A histidine sits among the methionine and leucine side chains of one helix in monothiol glutaredoxin-S11, a protein from flowering plants. That helix and a neighbouring one form most of our target site, and the binder is a helical miniprotein of 92 residues.

Target sequence: MDKVMRMSSEKGVVIFTKSSCCLSYAVQVLFQDLGVNPKIHEIDKDPECREIEKALMRLGCSKPVPAVFIGGKLVGSTNEVMSMHLSSSLVPLVKPYLC

Starting binder: SRRAALRLYERIAREIISEPHPNLFVAIFILTLAGKILGISFRRIVRALKRLARKHGVSRSEFREVFRVMVRKGIISRREGRELLRRAMKNN

Backbone model:
């Protein structure tokens, strides 16, 4: 839990993913298009992968990746982020972190 | 590479379309956005959108709403939005 909380706050936008996850690429592309460079944590390459998965699931991430944090707060996964952008609620959240 | 970008797009498209209960607005948005940014041909983007519509019953109004939002956000041009709408709804 503590590791995930620290990792989720390393940058304005943080994405936990696995190297095999193609949908996380769509999320990354969206943020790059908005002018934000997210911090990517590929948890399958972390020796503590299982602990990170457990922590994400406790926070509400059922799959548990991709998991997107903005300003250290969990936003959700692919559908949630894309829905927020479609409803124009995503840009206000990332605005403080625009490059 | 162009081949790598296409393989990635096809993986994304397969994942989106195979979802048993997709959010159709999000699905249309991802297929169009990913295609645009990965440099996927217009024809292939339309093909993916038609596959989505065939499997899940996407209406003209759903396509129009998503494309309208994407035009407002500058992701696609007005001309691109009109063409996508026409071709995605074209009978095959």
């Amino acid at each position: 839990m503590d590791k995930v909380m620290r990792m989720s706050s390393e940058k304005g936008v943080v994405i936990f993913t696995k190297s095999s996850c193609c949908l996380s690429y769509a999320v990354q592309v969206l943020f790059q298009d908005l002018g934000v460079n997210p911090k990517i944590h590929e948890i399958d390459k972390d020796p503590e992968c299982r602990e990170i998965e457990k922590a994400l699931m406790r926070l509400g991430c059922s799959k548990p990746v991709p998991a997107v944090f903005i300003g250290g707060k969990l936003v959700g996964s692919t559908n949630e982020v894309m829905s927020m952008h479609l409803s124009s609620s995503l840009v206000p959240l990332v605005k403080p972190y625009l490059c | 590479s162009r081949r790598a970008a296409l393989r990635l797009y096809e993986r994304i498209a397969r994942e989106i379309i195979s979802e048993p209960h997709p959010n159709l607005f999000v699905a249309i948005f991802i297929l169009t956005l990913a295609g645009k940014i990965l440099g996927i041909s217009f024809r292939r983007i339309v093909r993916a959108l038609k596959r989505l519509a065939r499997k899940h019953g996407v209406s003209r109004s759903e396509f129009r709403e998503v494309f309208r939002v994407m035009v407002r956000k500058g992701i696609i041009s007005r001309r691109e939005g009109r063409e996508l709408l026409r071709r995605a709804m074209k009978n095959n």

All structures and binding changes here come from computation, and none has been checked by measurement.

At the start, binder helix 1 lays L8, R11, I12, E15 and I16 against target C22, L23 and Y25. Helix 2 spans both target helices: its V26, F29 and I30 cover the patch around target M82, while its L33 and I37 meet target V29, L30 and D33. From helix 4, V69 touches target L86, and K73 reaches the histidine, H85. This design is our first running best. Every swap is in the binder, and each mutant is built on the running best and compared with it.

Honestly, the L33S mutant looks like a large step backward in the prediction. Binder L33 rests against target L30, and with serine the complex can no longer be modelled reliably. A small polar side chain is probably poor cover for a leucine.

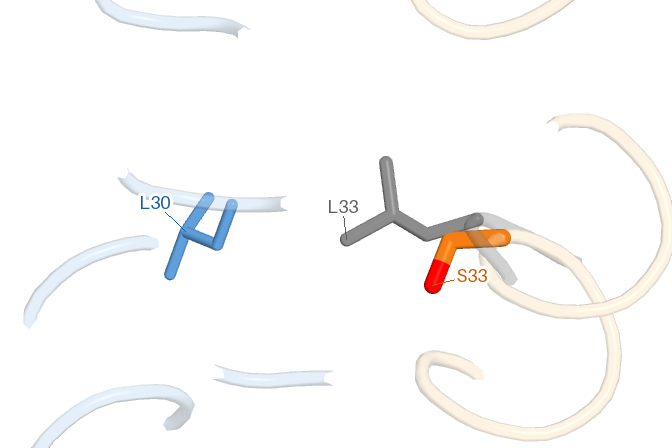
L33S beside target L30, with the old side chain gray, the new one orange and target residues blue. These views use one predicted model apiece and draw its polar contacts as dashes; only those that persist from model to model count as bonds in the text.

All told, the E15F/L38D mutant is predicted to bind far more weakly. Binder E15 lies against target C22 and L23, L38 has no regular partner, and the mutant finds no dependable placement. Either a bulky ring at 15 or a new charge on helix 2 could be responsible.

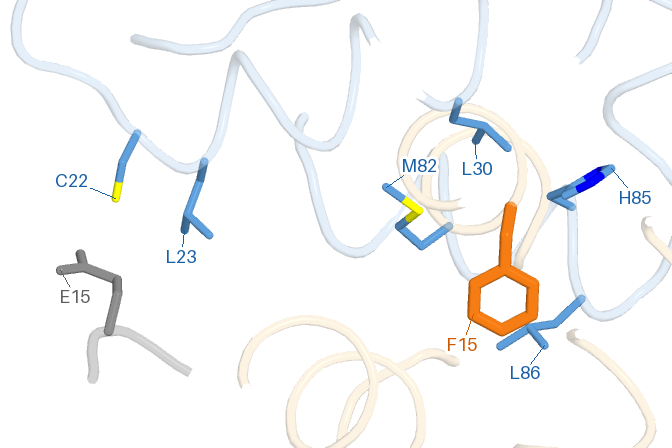
E15F, laid onto the earlier design's pose, with target C22, L23, L30, M82, H85 and L86.

If E15D is applied to the binder, binding is expected to go down. Aspartate keeps the charge but is a carbon shorter, and the binder's placement becomes uncertain. This suggests that glutamate's reach toward target C22 and L23 is useful.

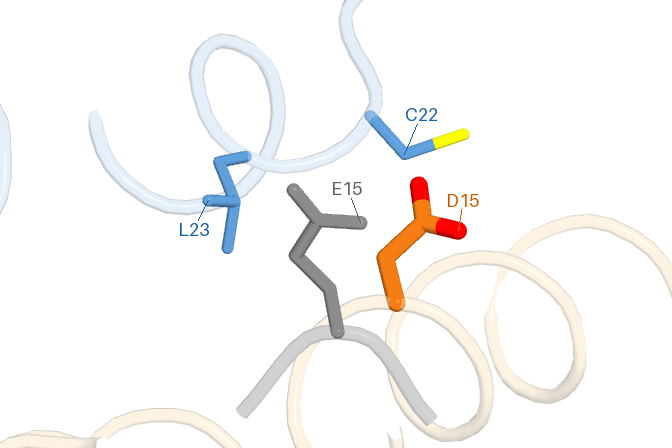
E15D with target C22 and L23.

In this binder, K73T sharply reduces predicted binding. The lysine lies along target H85 and hydrogen-bonds to its backbone and to target S88. The mutant gives no trustworthy structure, but threonine is plausibly too short to span that gap.

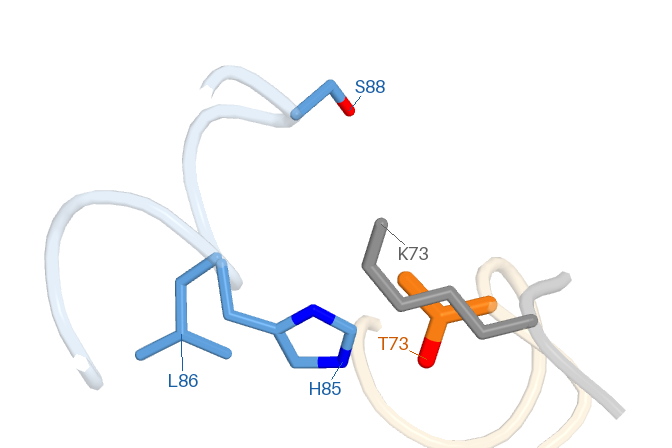
K73T with target H85, L86 and S88.

Honestly, the F29M mutant looks like a major setback as modelled. Binder F29 fits against target M82, H85 and L86, whereas the methionine version has no convincing docked arrangement. Both side chains are hydrophobic, so the ring's breadth and rigidity seem to matter.

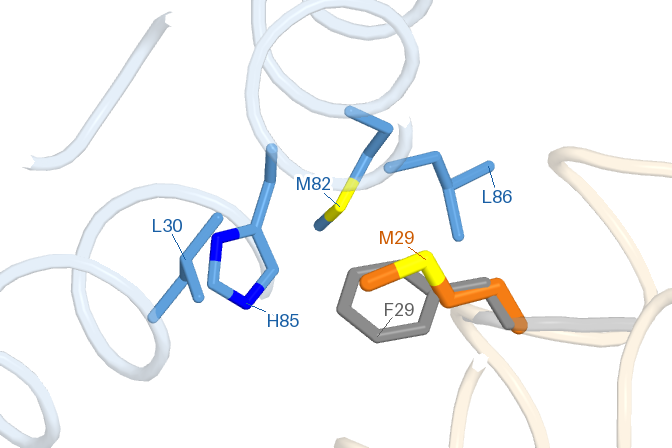
F29M with target L30, M82, H85 and L86.

All told, the A34V mutant is computed to bind much more strongly. Alanine makes no lasting contact, while valine reaches target A26, apparently filling a gap over that small residue. Binder I12 also gains target A26 and binder L38 gains target V29, although binder V26 and L33 ease away from target M82 and L30, respectively. This mutant becomes the running best.

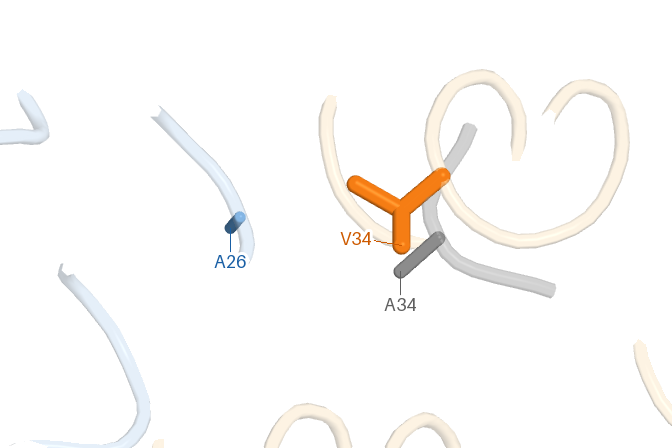
A34V with target A26.

If L33P is applied, predicted binding falls steeply. The leucine now only brushes target L30, M82 and H85, and proline holds no contact, though binder V26 regains target M82. Losing such light contacts hardly explains the drop. More likely, proline distorts helix 2, since it lacks the backbone NH that a helix uses for hydrogen bonding.

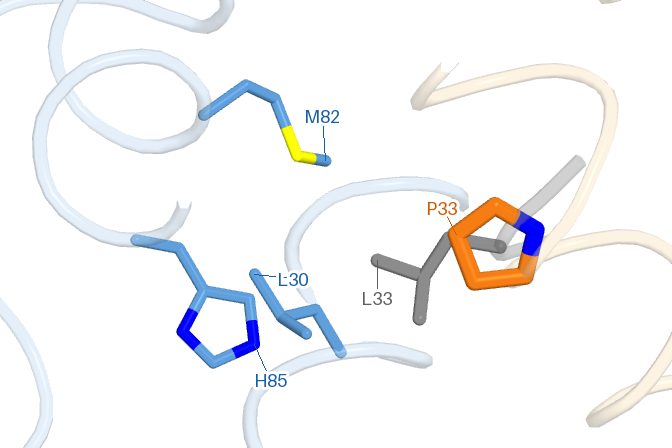
L33P with target L30, M82 and H85.

In this binder, V69I boosts modelled binding. Both residues lean on target L86, so the contacts alone do not explain the gain, though isoleucine's extra carbon may make a closer fit. V69I joins A34V in the running best.

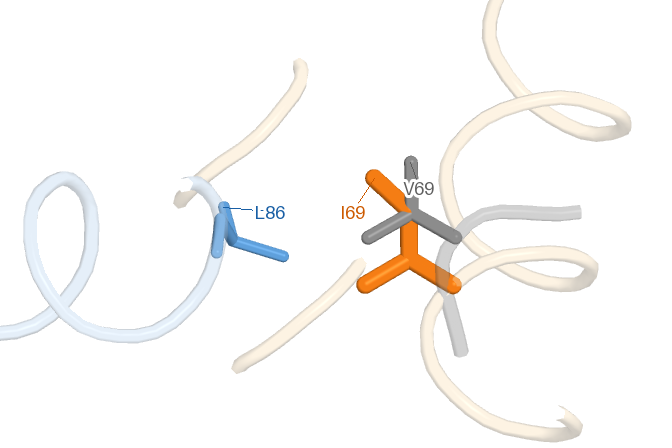
V69I with target L86.

Honestly, the L8M/I69L mutant looks like a wash in the prediction. Binder M8 keeps target Y25 and adds C22, while L69 stays against target L86. Both positions seem to accept a similar hydrophobic residue, unless opposing effects cancel. The running best retains L8 and I69.

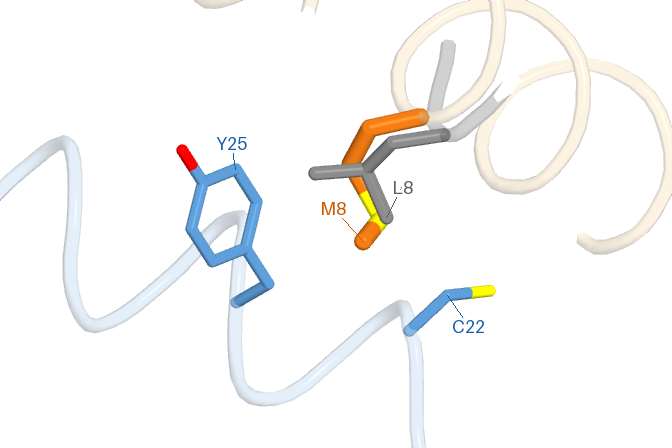
L8M with target C22 and Y25.

All told, the L33F/I75Y mutant is predicted to bind more strongly. In the running best, binder L33 meets target V29 and L30, and phenylalanine extends that coverage to target D33. In a binder loop, I75 only grazes target D33, whereas tyrosine rests on it and hydrogen-bonds to both it and target H85. Binder E15 loses target C22.

A tyrosine hydroxyl can both donate and accept hydrogen bonds, which should suit an aspartate and a histidine. Neither swap is tested alone, however, so the credit belongs to the pair, and both are carried forward.

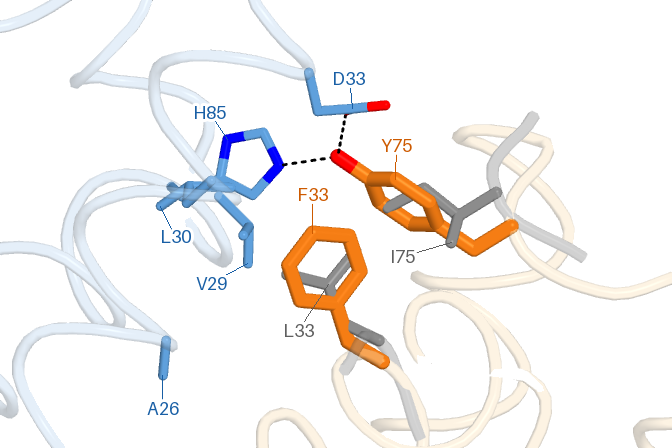
L33F/I75Y with target A26, V29, L30, D33 and H85.

If N23D is applied, binding is expected to stay about flat. Binder N23 skims target N79 and S83, and aspartate forms a hydrogen bond to S83. Such a bond may only repay the cost of giving up bonds to water. The swap is not kept.

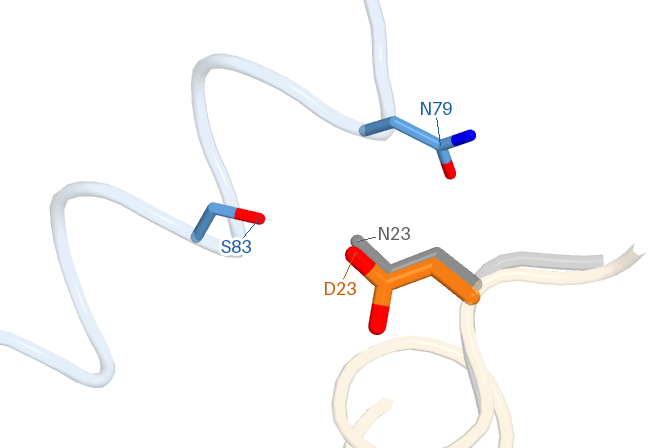
N23D with target N79 and S83.

In this binder, E15M does not appreciably alter computed binding. Methionine keeps glutamate's contact with target L23 and restores the one with C22. Set beside the loss with aspartate, this suggests that length matters more than charge here. E15 stays.

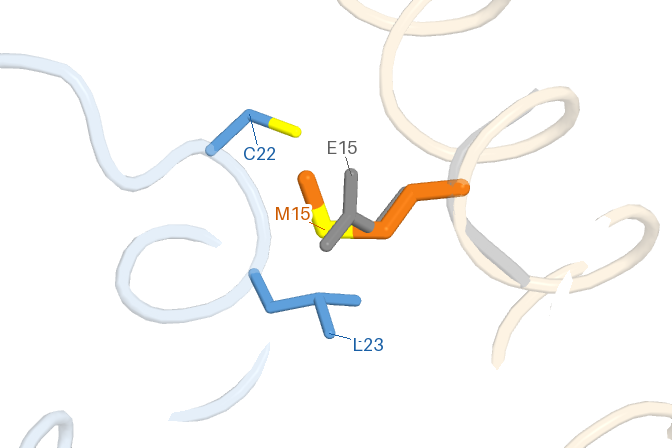
E15M with target C22 and L23.

Honestly, the E19A/F33A mutant looks like a step backward as modelled. Binder position 19 loses a faint contact with target K63, and position 33 loses target V29, L30 and D33. Binder I12, V34 and L38 also leave target Y25. New contacts from binder I12, E15 and I37 to target A26, C22 and D33, respectively, do not compensate. The missing ring is the likelier cause, given the result with serine, but the two swaps are not separated.

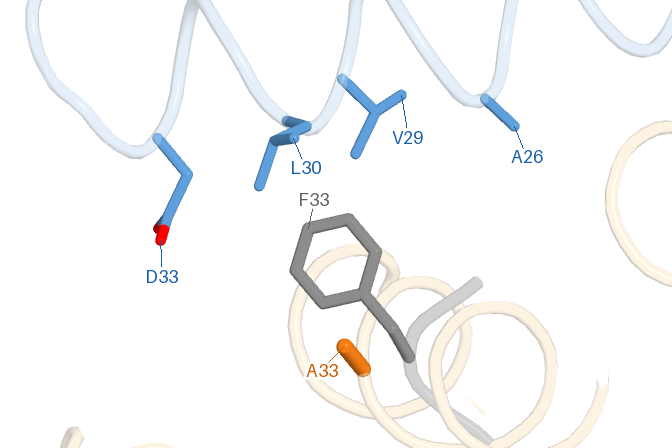
F33A with target A26, V29, L30 and D33.

All told, the R11M mutant is predicted to bind much as the running best does. Methionine stays against target C22 but gives up arginine's hydrogen bond to the backbone of target S20. The packing may therefore be the more useful part of arginine's contribution. R11 is retained.

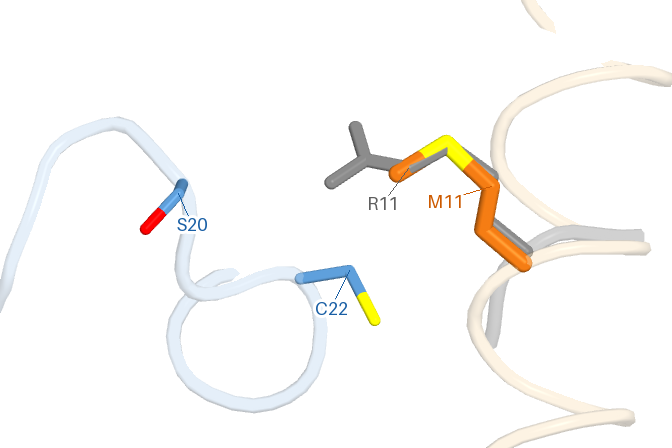
R11M with target S20 and C22.

If K73Y is applied, modelled binding stays roughly level. Tyrosine preserves the packing and backbone hydrogen bond at target H85, and trades the bond to target S88 for another to H85. Given the result with threonine, reaching the histidine appears to matter more than carrying a positive charge. K73 remains.

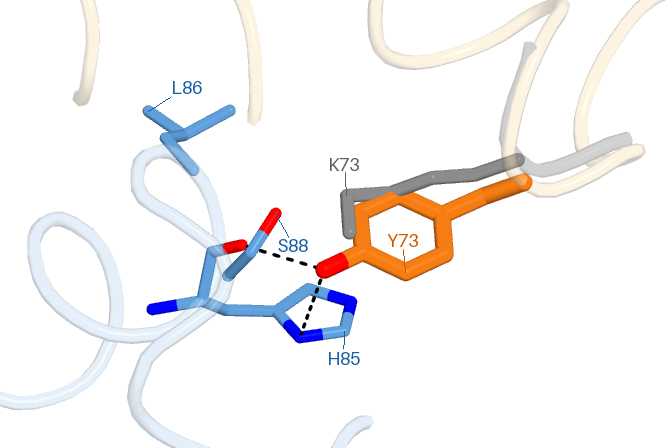
K73Y with target H85, L86 and S88.

In this binder, E19Q leaves predicted binding essentially unchanged. Glutamate's glancing contact with target K63 gives way to an equally light one with target L23, and binder E15 regains target C22. Any attraction between the glutamate and that lysine seems to add little, and the swap is not kept.

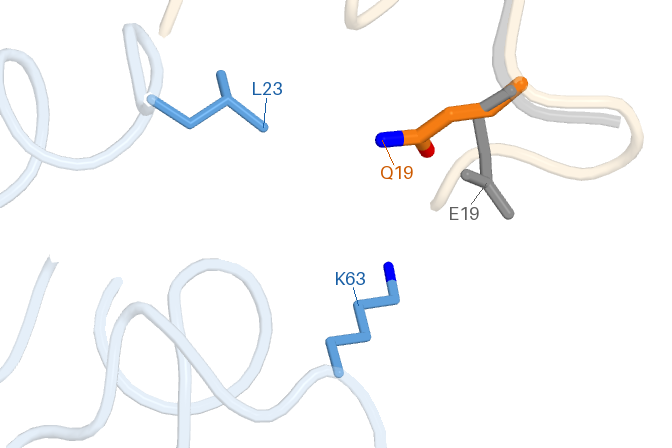
E19Q with target L23 and K63.

The best design overall is L33F/A34V/V69I/I75Y. It is predicted to bind far more strongly than the start, and its interface is modelled with confidence.

Final binder: SRRAALRLYERIAREIISEPHPNLFVAIFILTFVGKILGISFRRIVRALKRLARKHGVSRSEFREVFRIMVRKGYISRREGRELLRRAMKNN

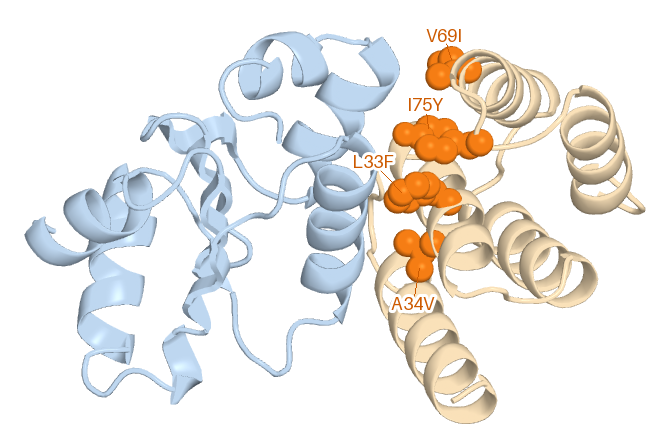
The whole final complex, with the target pale blue, the binder pale orange and the side chains that differ from the start as orange spheres.

What does this target want from a binder? The predictions favor a well-filled hydrophobic face on binder helix 2. That means an aromatic ring at 29 against target M82, H85 and L86, a large nonpolar residue at 33 over target V29 and L30, and valine in preference to alanine at 34, opposite target A26. Isoleucine is favored over valine at binder position 69, although its contact with target L86 is not a steady feature of the final model.

Around that core, the predictions favor side chains with enough reach. Lysine or tyrosine at binder position 73 engages target H85, and glutamate or methionine at 15 meets target L23. Tyrosine at 75, favored together with phenylalanine at 33, bridges target D33 and H85. Binder positions 8, 11, 19 and 23 appear more forgiving, and an added contact there need not improve predicted binding.

The changes to avoid, on these predictions, are shortening binder residue 15 or 73, replacing the ring at 29 with a flexible chain, and putting a small residue or a proline at 33.